Scientist: What is the target?

Colleague: A T9SS type A sorting domain-containing protein from Bacteroides nordii, possibly just one domain of it. The site is mostly strands, with a few loop residues. Every structure and outcome here is a model prediction, so experiments could tell a different story.

Scientist: Here is the target sequence: MNENEEPQNEESWNDKLSRNKVNIYPNPVRTELVVSISELPEPGYGQLIMFDMEGQQMYKGDVTTTYTIVQMESFETGVYIMKLMFGEQQSIWKIIKK

And the starting nanobody, with both chains numbered sequentially: QVQLVESGGGLVQPGGSLRLSCAASGFTISSNEMSWVRQAPGEGFEWVSSIYSDGSIYDGDSAKGRFTTSRDDAKNTLYLQMSNLQPEDTGVYYCATDDIIGPGQYRLSWGQGTQVTVSS

Modelled complex:
């Protein structure tokens, strides 16, 4: 009857990967997007994939450190979907290129 | 708790029609940008359409002329009416909304998706 303060690791509609661990900037972005992940989830490495609005893969790279930089100067202005994957966990983000 | 539940997918022959639904709970869809996004087997995500809080609609190239996006604010439900479906439309269709958790931090909340298969 006294467990109201127990942590609820899976309580929210947020994806488990990214609730408080991911910071993406600047967004909107002109040249370089920084994807900062304060602690890499299991297995400690993952992938970052970016798609344009038509589903074209625009970037794919490994995420092995807490900082990943995506060069976007050559990307057309528009909206992109960024997918972060670590094992079976994923987080999906909207990126605005200006 | 925000939840999005897509339904209405299925198997249909080329030229056929389907109406997809996305039941939303935990937030008000008329106050948020809502989108349909699809993923073909083995491919990336493709943006199908968006409806904004003011009711304006953006259609991606694949949707223009064939798909109609709408919402029923009283039922808190987003719809995608698809017509003249072709095999290239096969994929999992997701309902998504922006979860704005800070300046420039647009995490997408998604449902589980509903499968659309267009095959003769």

How do they meet?

Colleague: In the model, the binder's CDR3 residues Tyr106 and Leu108 make backbone hydrogen bonds with the target's Lys94 and Ile92. Framework residues Phe45 and Trp47 do likewise with the target's Gly55 and Met53. Each candidate is compared with the parent, the best design so far.

Scientist: Can I order D99M with Y106T without worrying about losing binding?

Colleague: No, predicted binding drops. In CDR3, Asp99 has no steady contact, but Tyr106 rests against the target's Asn27, Lys94 and Ile96. The candidate has no reliable pose. Threonine may be too short to cover that patch, though either replacement could be responsible.

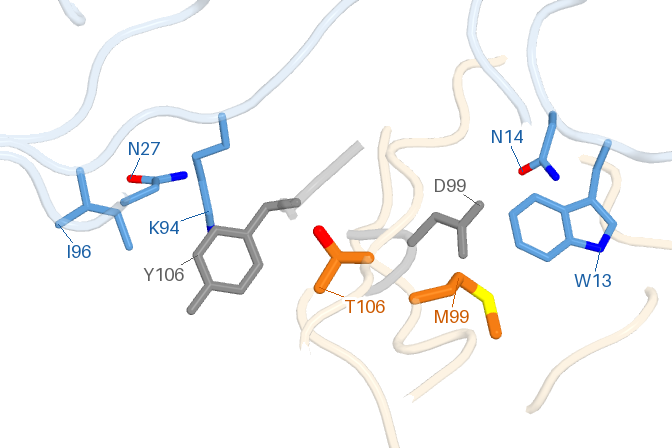
Y106T and D99M overlaid on the parent's pose, with old side chains gray, new ones orange and target residues, including Asn27, Lys94 and Ile96, blue. Throughout, dashed lines are the polar contacts of just the one model drawn; a bond that most other predictions lack is treated as absent in the text.

Scientist: Is I101Y with Y106N and S109P an upgrade?

Colleague: No, a predicted downgrade. The parent's Ile101 lies against the target's Trp93, and Ser109 grazes the target's Trp13. The candidate cannot be placed confidently. Losing the Tyr106 ring could matter, as could a proline constraining the backbone beside Leu108.

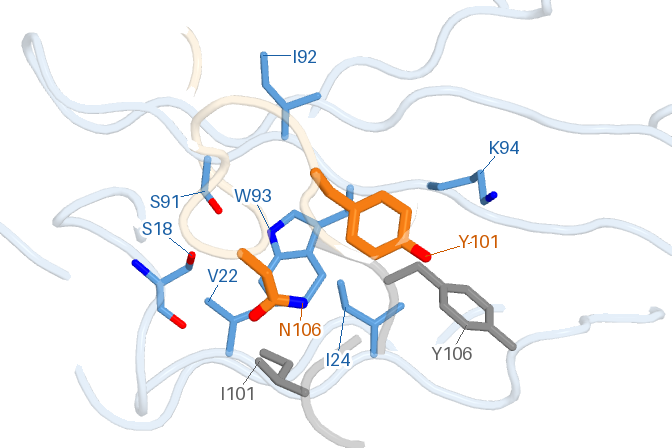
Y106N and I101Y overlaid on the parent's pose, with target Ile92, Trp93 and Lys94.

Scientist: Would D98G with Y106I bind less well than the parent?

Colleague: Yes, less well in the prediction, with no dependable pose. The binder's Asp98 forms a salt bridge with the target's Lys94, so this pair removes two side chains that meet that lysine.

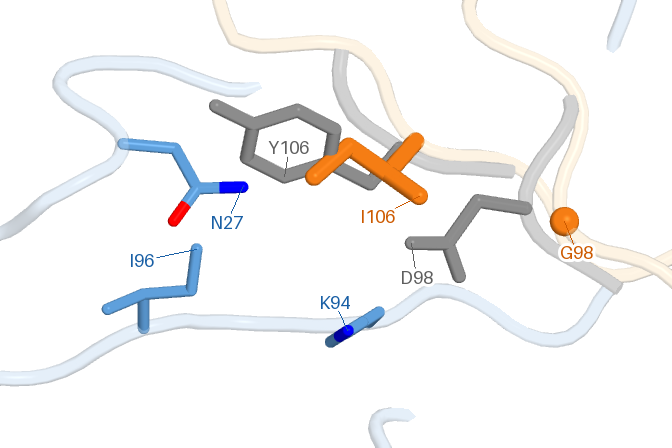
Y106I and D98G with target Asn27, Lys94 and Ile96.

Scientist: What verdict would you give D99Y with Q105N?

Colleague: Unfavourable; computed binding goes down and the pose is uncertain. The binder's Gln105 hydrogen-bonds to the target's Asn23 and Ile24 backbone. Asparagine, one carbon shorter, may not reach, but the tyrosine could also contribute.

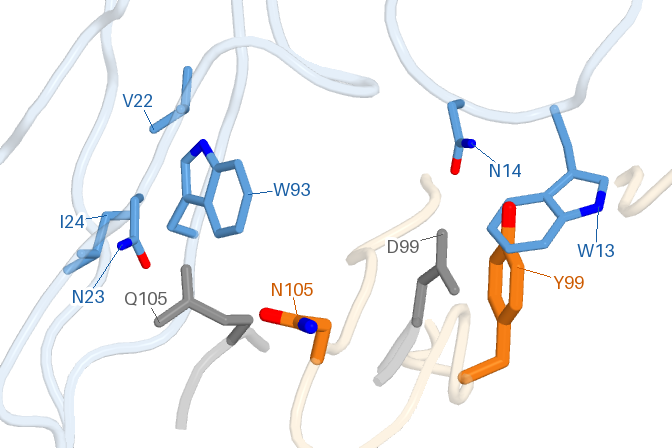
Q105N and D99Y overlaid on the parent's pose, with target Asn23 and Ile24.

Scientist: Can I safely order D99E alone?

Colleague: Yes, binding is expected to hold steady. Neither acid makes a lasting contact. The pose shifts: the binder's Arg107 gains a salt bridge with the target's Asp15, while Tyr106 leaves the target's Asn27. The parent stays.

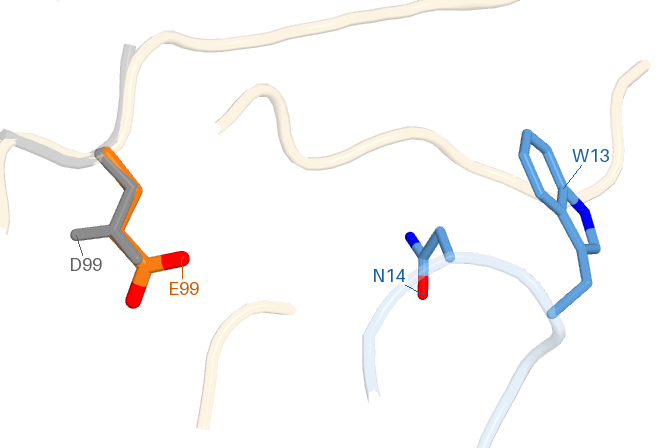
D99E with target Trp13 and Asn14.

Scientist: Is I29F with D99Y and I100E an upgrade?

Colleague: No, a downgrade in the model, without a convincing pose. Neither Ile29 in CDR1 nor the two CDR3 residues steadily touch the target, so contacts don't explain it.

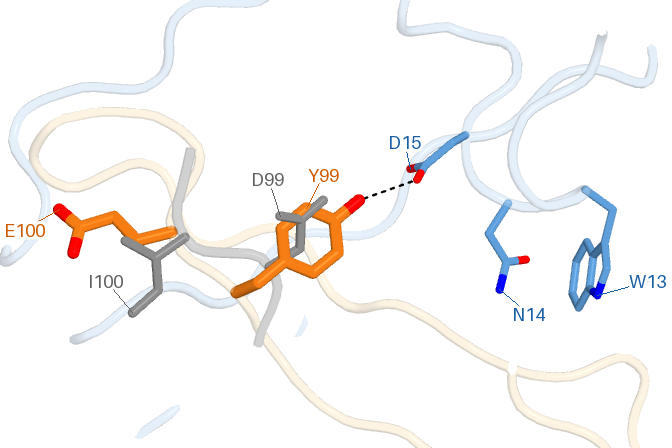
D99Y and I100E with target Trp13, Asn14 and Asp15.

Scientist: Would Y106Q with R107S bind less well?

Colleague: Yes, predicted binding is weaker, and no clear pose emerges. Besides the tyrosine ring, this removes the binder's Arg107, which hydrogen-bonds to the target's Ser18 and lies against its Trp93. Serine probably cannot cover that much surface.

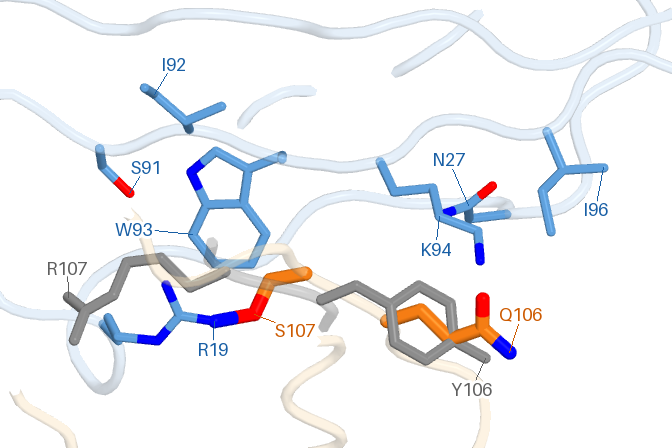
Y106Q and R107S with target Asn27, Trp93, Lys94 and Ile96.

Scientist: Your verdict on D99F with I101L?

Colleague: Favourable; predicted binding goes up, and this becomes the parent. Phe99 reaches the target's Pro7, while Leu101 keeps the contact with the target's Trp93 and adds its Arg19. In the shifted pose, the binder's Arg107 and Trp110 engage the target's Asp15 and Asn14, though binder Tyr58 leaves target Met53. Extra nonpolar contact may help, but neither replacement gets sole credit.

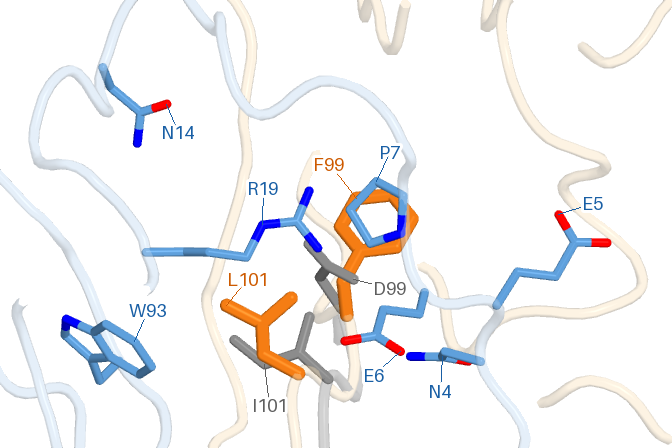
I101L and D99F with target Pro7, Arg19 and Trp93.

Scientist: Can I order D98Y with G104Y without risking binding?

Colleague: No, modelled binding falls sharply, with no trustworthy pose. The parent's Asp98 bonds to the target's Asn4 and Lys94, and Gly104 hydrogen-bonds through its backbone to the target's Asn27. A bulky ring might fit poorly where glycine sits, though the two effects can't be separated.

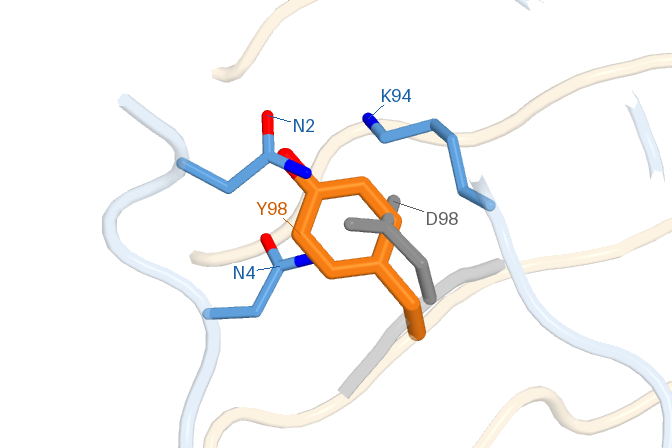
D98Y overlaid on the parent's pose, with target Asn4 and Lys94.

Scientist: Is D98W an upgrade?

Colleague: Yes, a predicted upgrade, and it is carried forward. Position 98 trades its salt bridge and hydrogen bonds for packing against the target's Ile81, Ile92, Trp93 and Lys94. The binder's Leu108 lets go of Ile81 and Trp93, and Tyr106 of the target's Asn27. The broad indole apparently suits this largely nonpolar patch well enough to outweigh those losses.

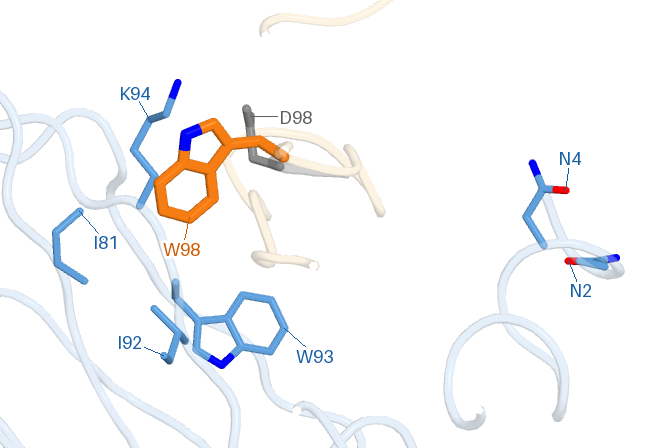
D98W with target Ile81, Ile92, Trp93 and Lys94.

Scientist: Would G104T with R107Q bind less well?

Colleague: Yes, far less well by prediction, and the pose is unresolved. Glutamine lacks the charge that pairs the binder's Arg107 with the target's Asp15. Threonine may also hinder the backbone shape that lets Gly104 reach the target's Asn27.

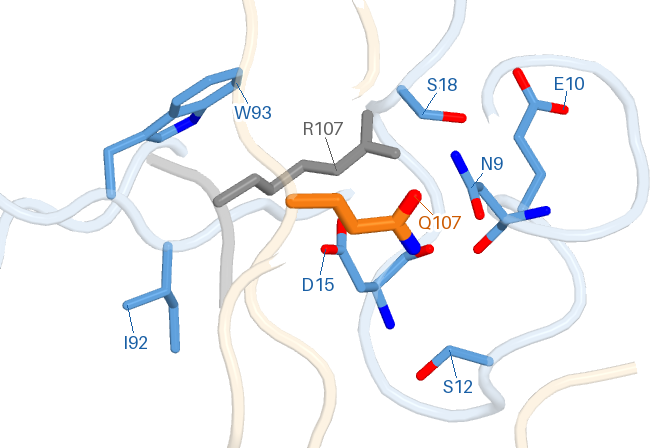
R107Q overlaid on the parent's pose, with target Asp15, Ser18 and Trp93.

Scientist: What is the verdict on G102T?

Colleague: Very unfavourable; computed binding goes down a long way. Neither residue has a steady target contact. Perhaps CDR3 needs glycine's flexibility here, but the contacts offer no explanation.

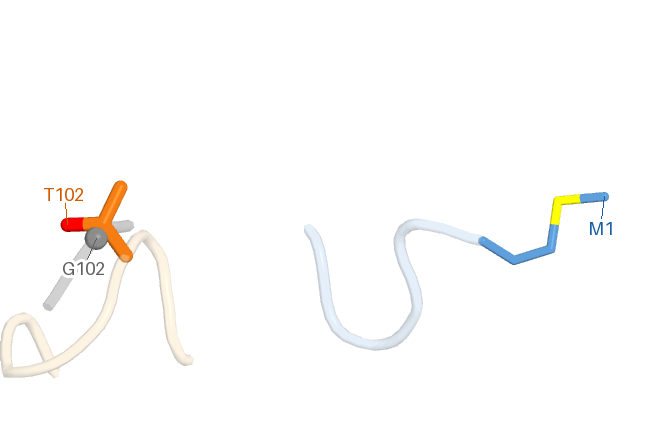
G102T with target Met1.

Scientist: Can I order I100M without losing binding?

Colleague: No, binding is expected to drop. Unlike Ile100, Met100 makes a backbone hydrogen bond with the target's Asn4. The binder's Val2 and Phe99 also settle against the target's Pro7, and Leu101 against its Glu6. These gains don't account for the decline; more contacts need not mean a better design.

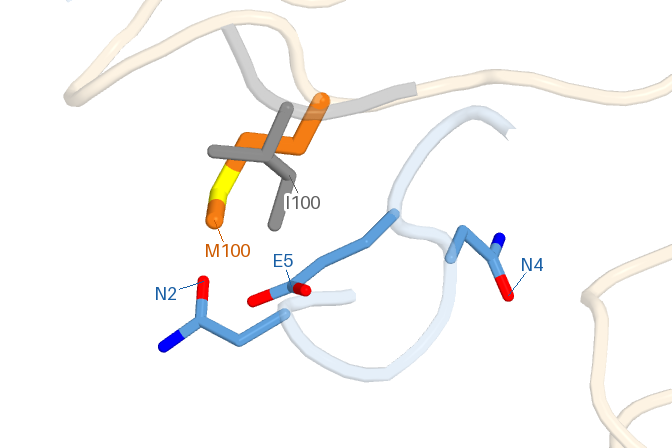
I100M with target Asn2, Asn4 and Glu5.

Scientist: Is S31N with F99E and I100T an upgrade?

Colleague: Yes, a modelled upgrade, and the new parent. None of these positions, 31 in CDR1 or 99 and 100 in CDR3, holds a steady contact before or after. The pose shifts, and the binder's Tyr106 loses the target's Ile96. Polar side chains may suit these spots, but that is a guess about the trio together.

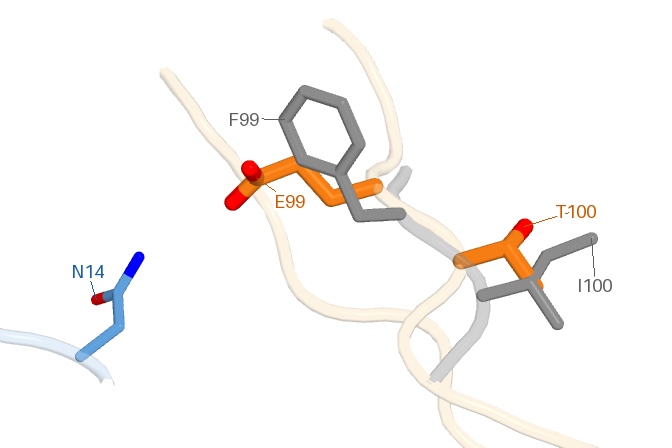
F99E and I100T with target Asn14.

Scientist: Would W98E with Y106F bind less well?

Colleague: Yes, much less well in the model, with a shifted pose. Glu98 forms a salt bridge with the target's Lys94 but gives up the tryptophan's packing. Phe106 keeps the backbone bond and packing with that lysine and adds the target's Ile96. Given the D98W result, I suspect the lost indole, although the missing tyrosine hydroxyl could matter too.

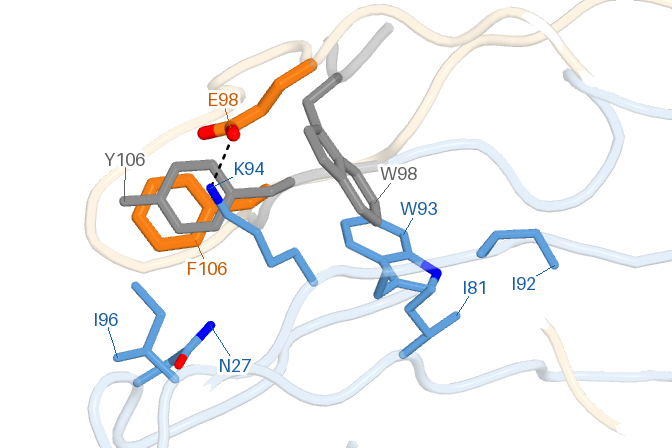
Y106F and W98E with target Ile81, Ile92, Trp93, Lys94 and Ile96.

Scientist: And your verdict on E99S with G104I and R107I?

Colleague: Strongly unfavourable; predicted binding plunges, leaving no credible pose. The parent's Glu99 has no steady contact, Gly104 bonds to the target's Asn27, and Arg107 lies on its Trp93. Branched isoleucine may suit neither of those last two positions.

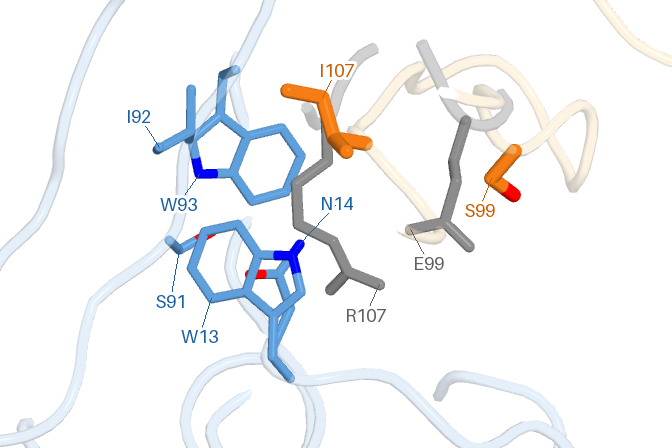
R107I and E99S with target Ser91, Ile92 and Trp93.

Scientist: Which design is best overall?

Colleague: The one carrying S31N, D98W, D99E, I100T and I101L. It is predicted to bind far better than the start, with moderate confidence in its interface. Its sequence is: QVQLVESGGGLVQPGGSLRLSCAASGFTISNNEMSWVRQAPGEGFEWVSSIYSDGSIYDGDSAKGRFTTSRDDAKNTLYLQMSNLQPEDTGVYYCATWETLGPGQYRLSWGQGTQVTVSS

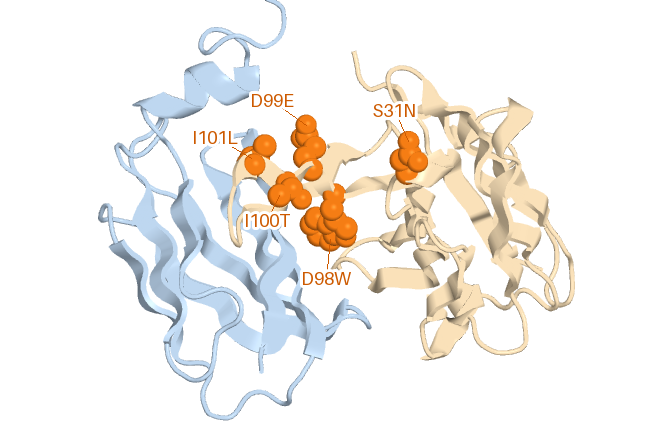
The final complex, target pale blue and binder pale orange, with side chains that differ from the start as orange spheres.

Scientist: So what does this target want from a binder?

Colleague: The predictions favor tryptophan at binder position 98, covering the target's Ile81, Ile92, Trp93 and Lys94, while the binder's Glu33 still supplies a salt bridge to that lysine. Tyr106 and Leu108 pair with the target's strand backbone, Leu101 and Arg107 lie on its Trp93, and Gln105 reaches its Asn23 and Ile24. The framework's Phe45, Trp47 and Trp110 add nonpolar packing, though none is varied here.

The predictions also favor keeping the binder's Gly102, and they accommodate polar residues at 99 and 100. They argue against methionine at 100 and a return to an acid at 98. Every candidate replacing Gly104, Gln105, Tyr106 or Arg107 fares worse, always alongside other replacements, so that stretch looks best kept intact.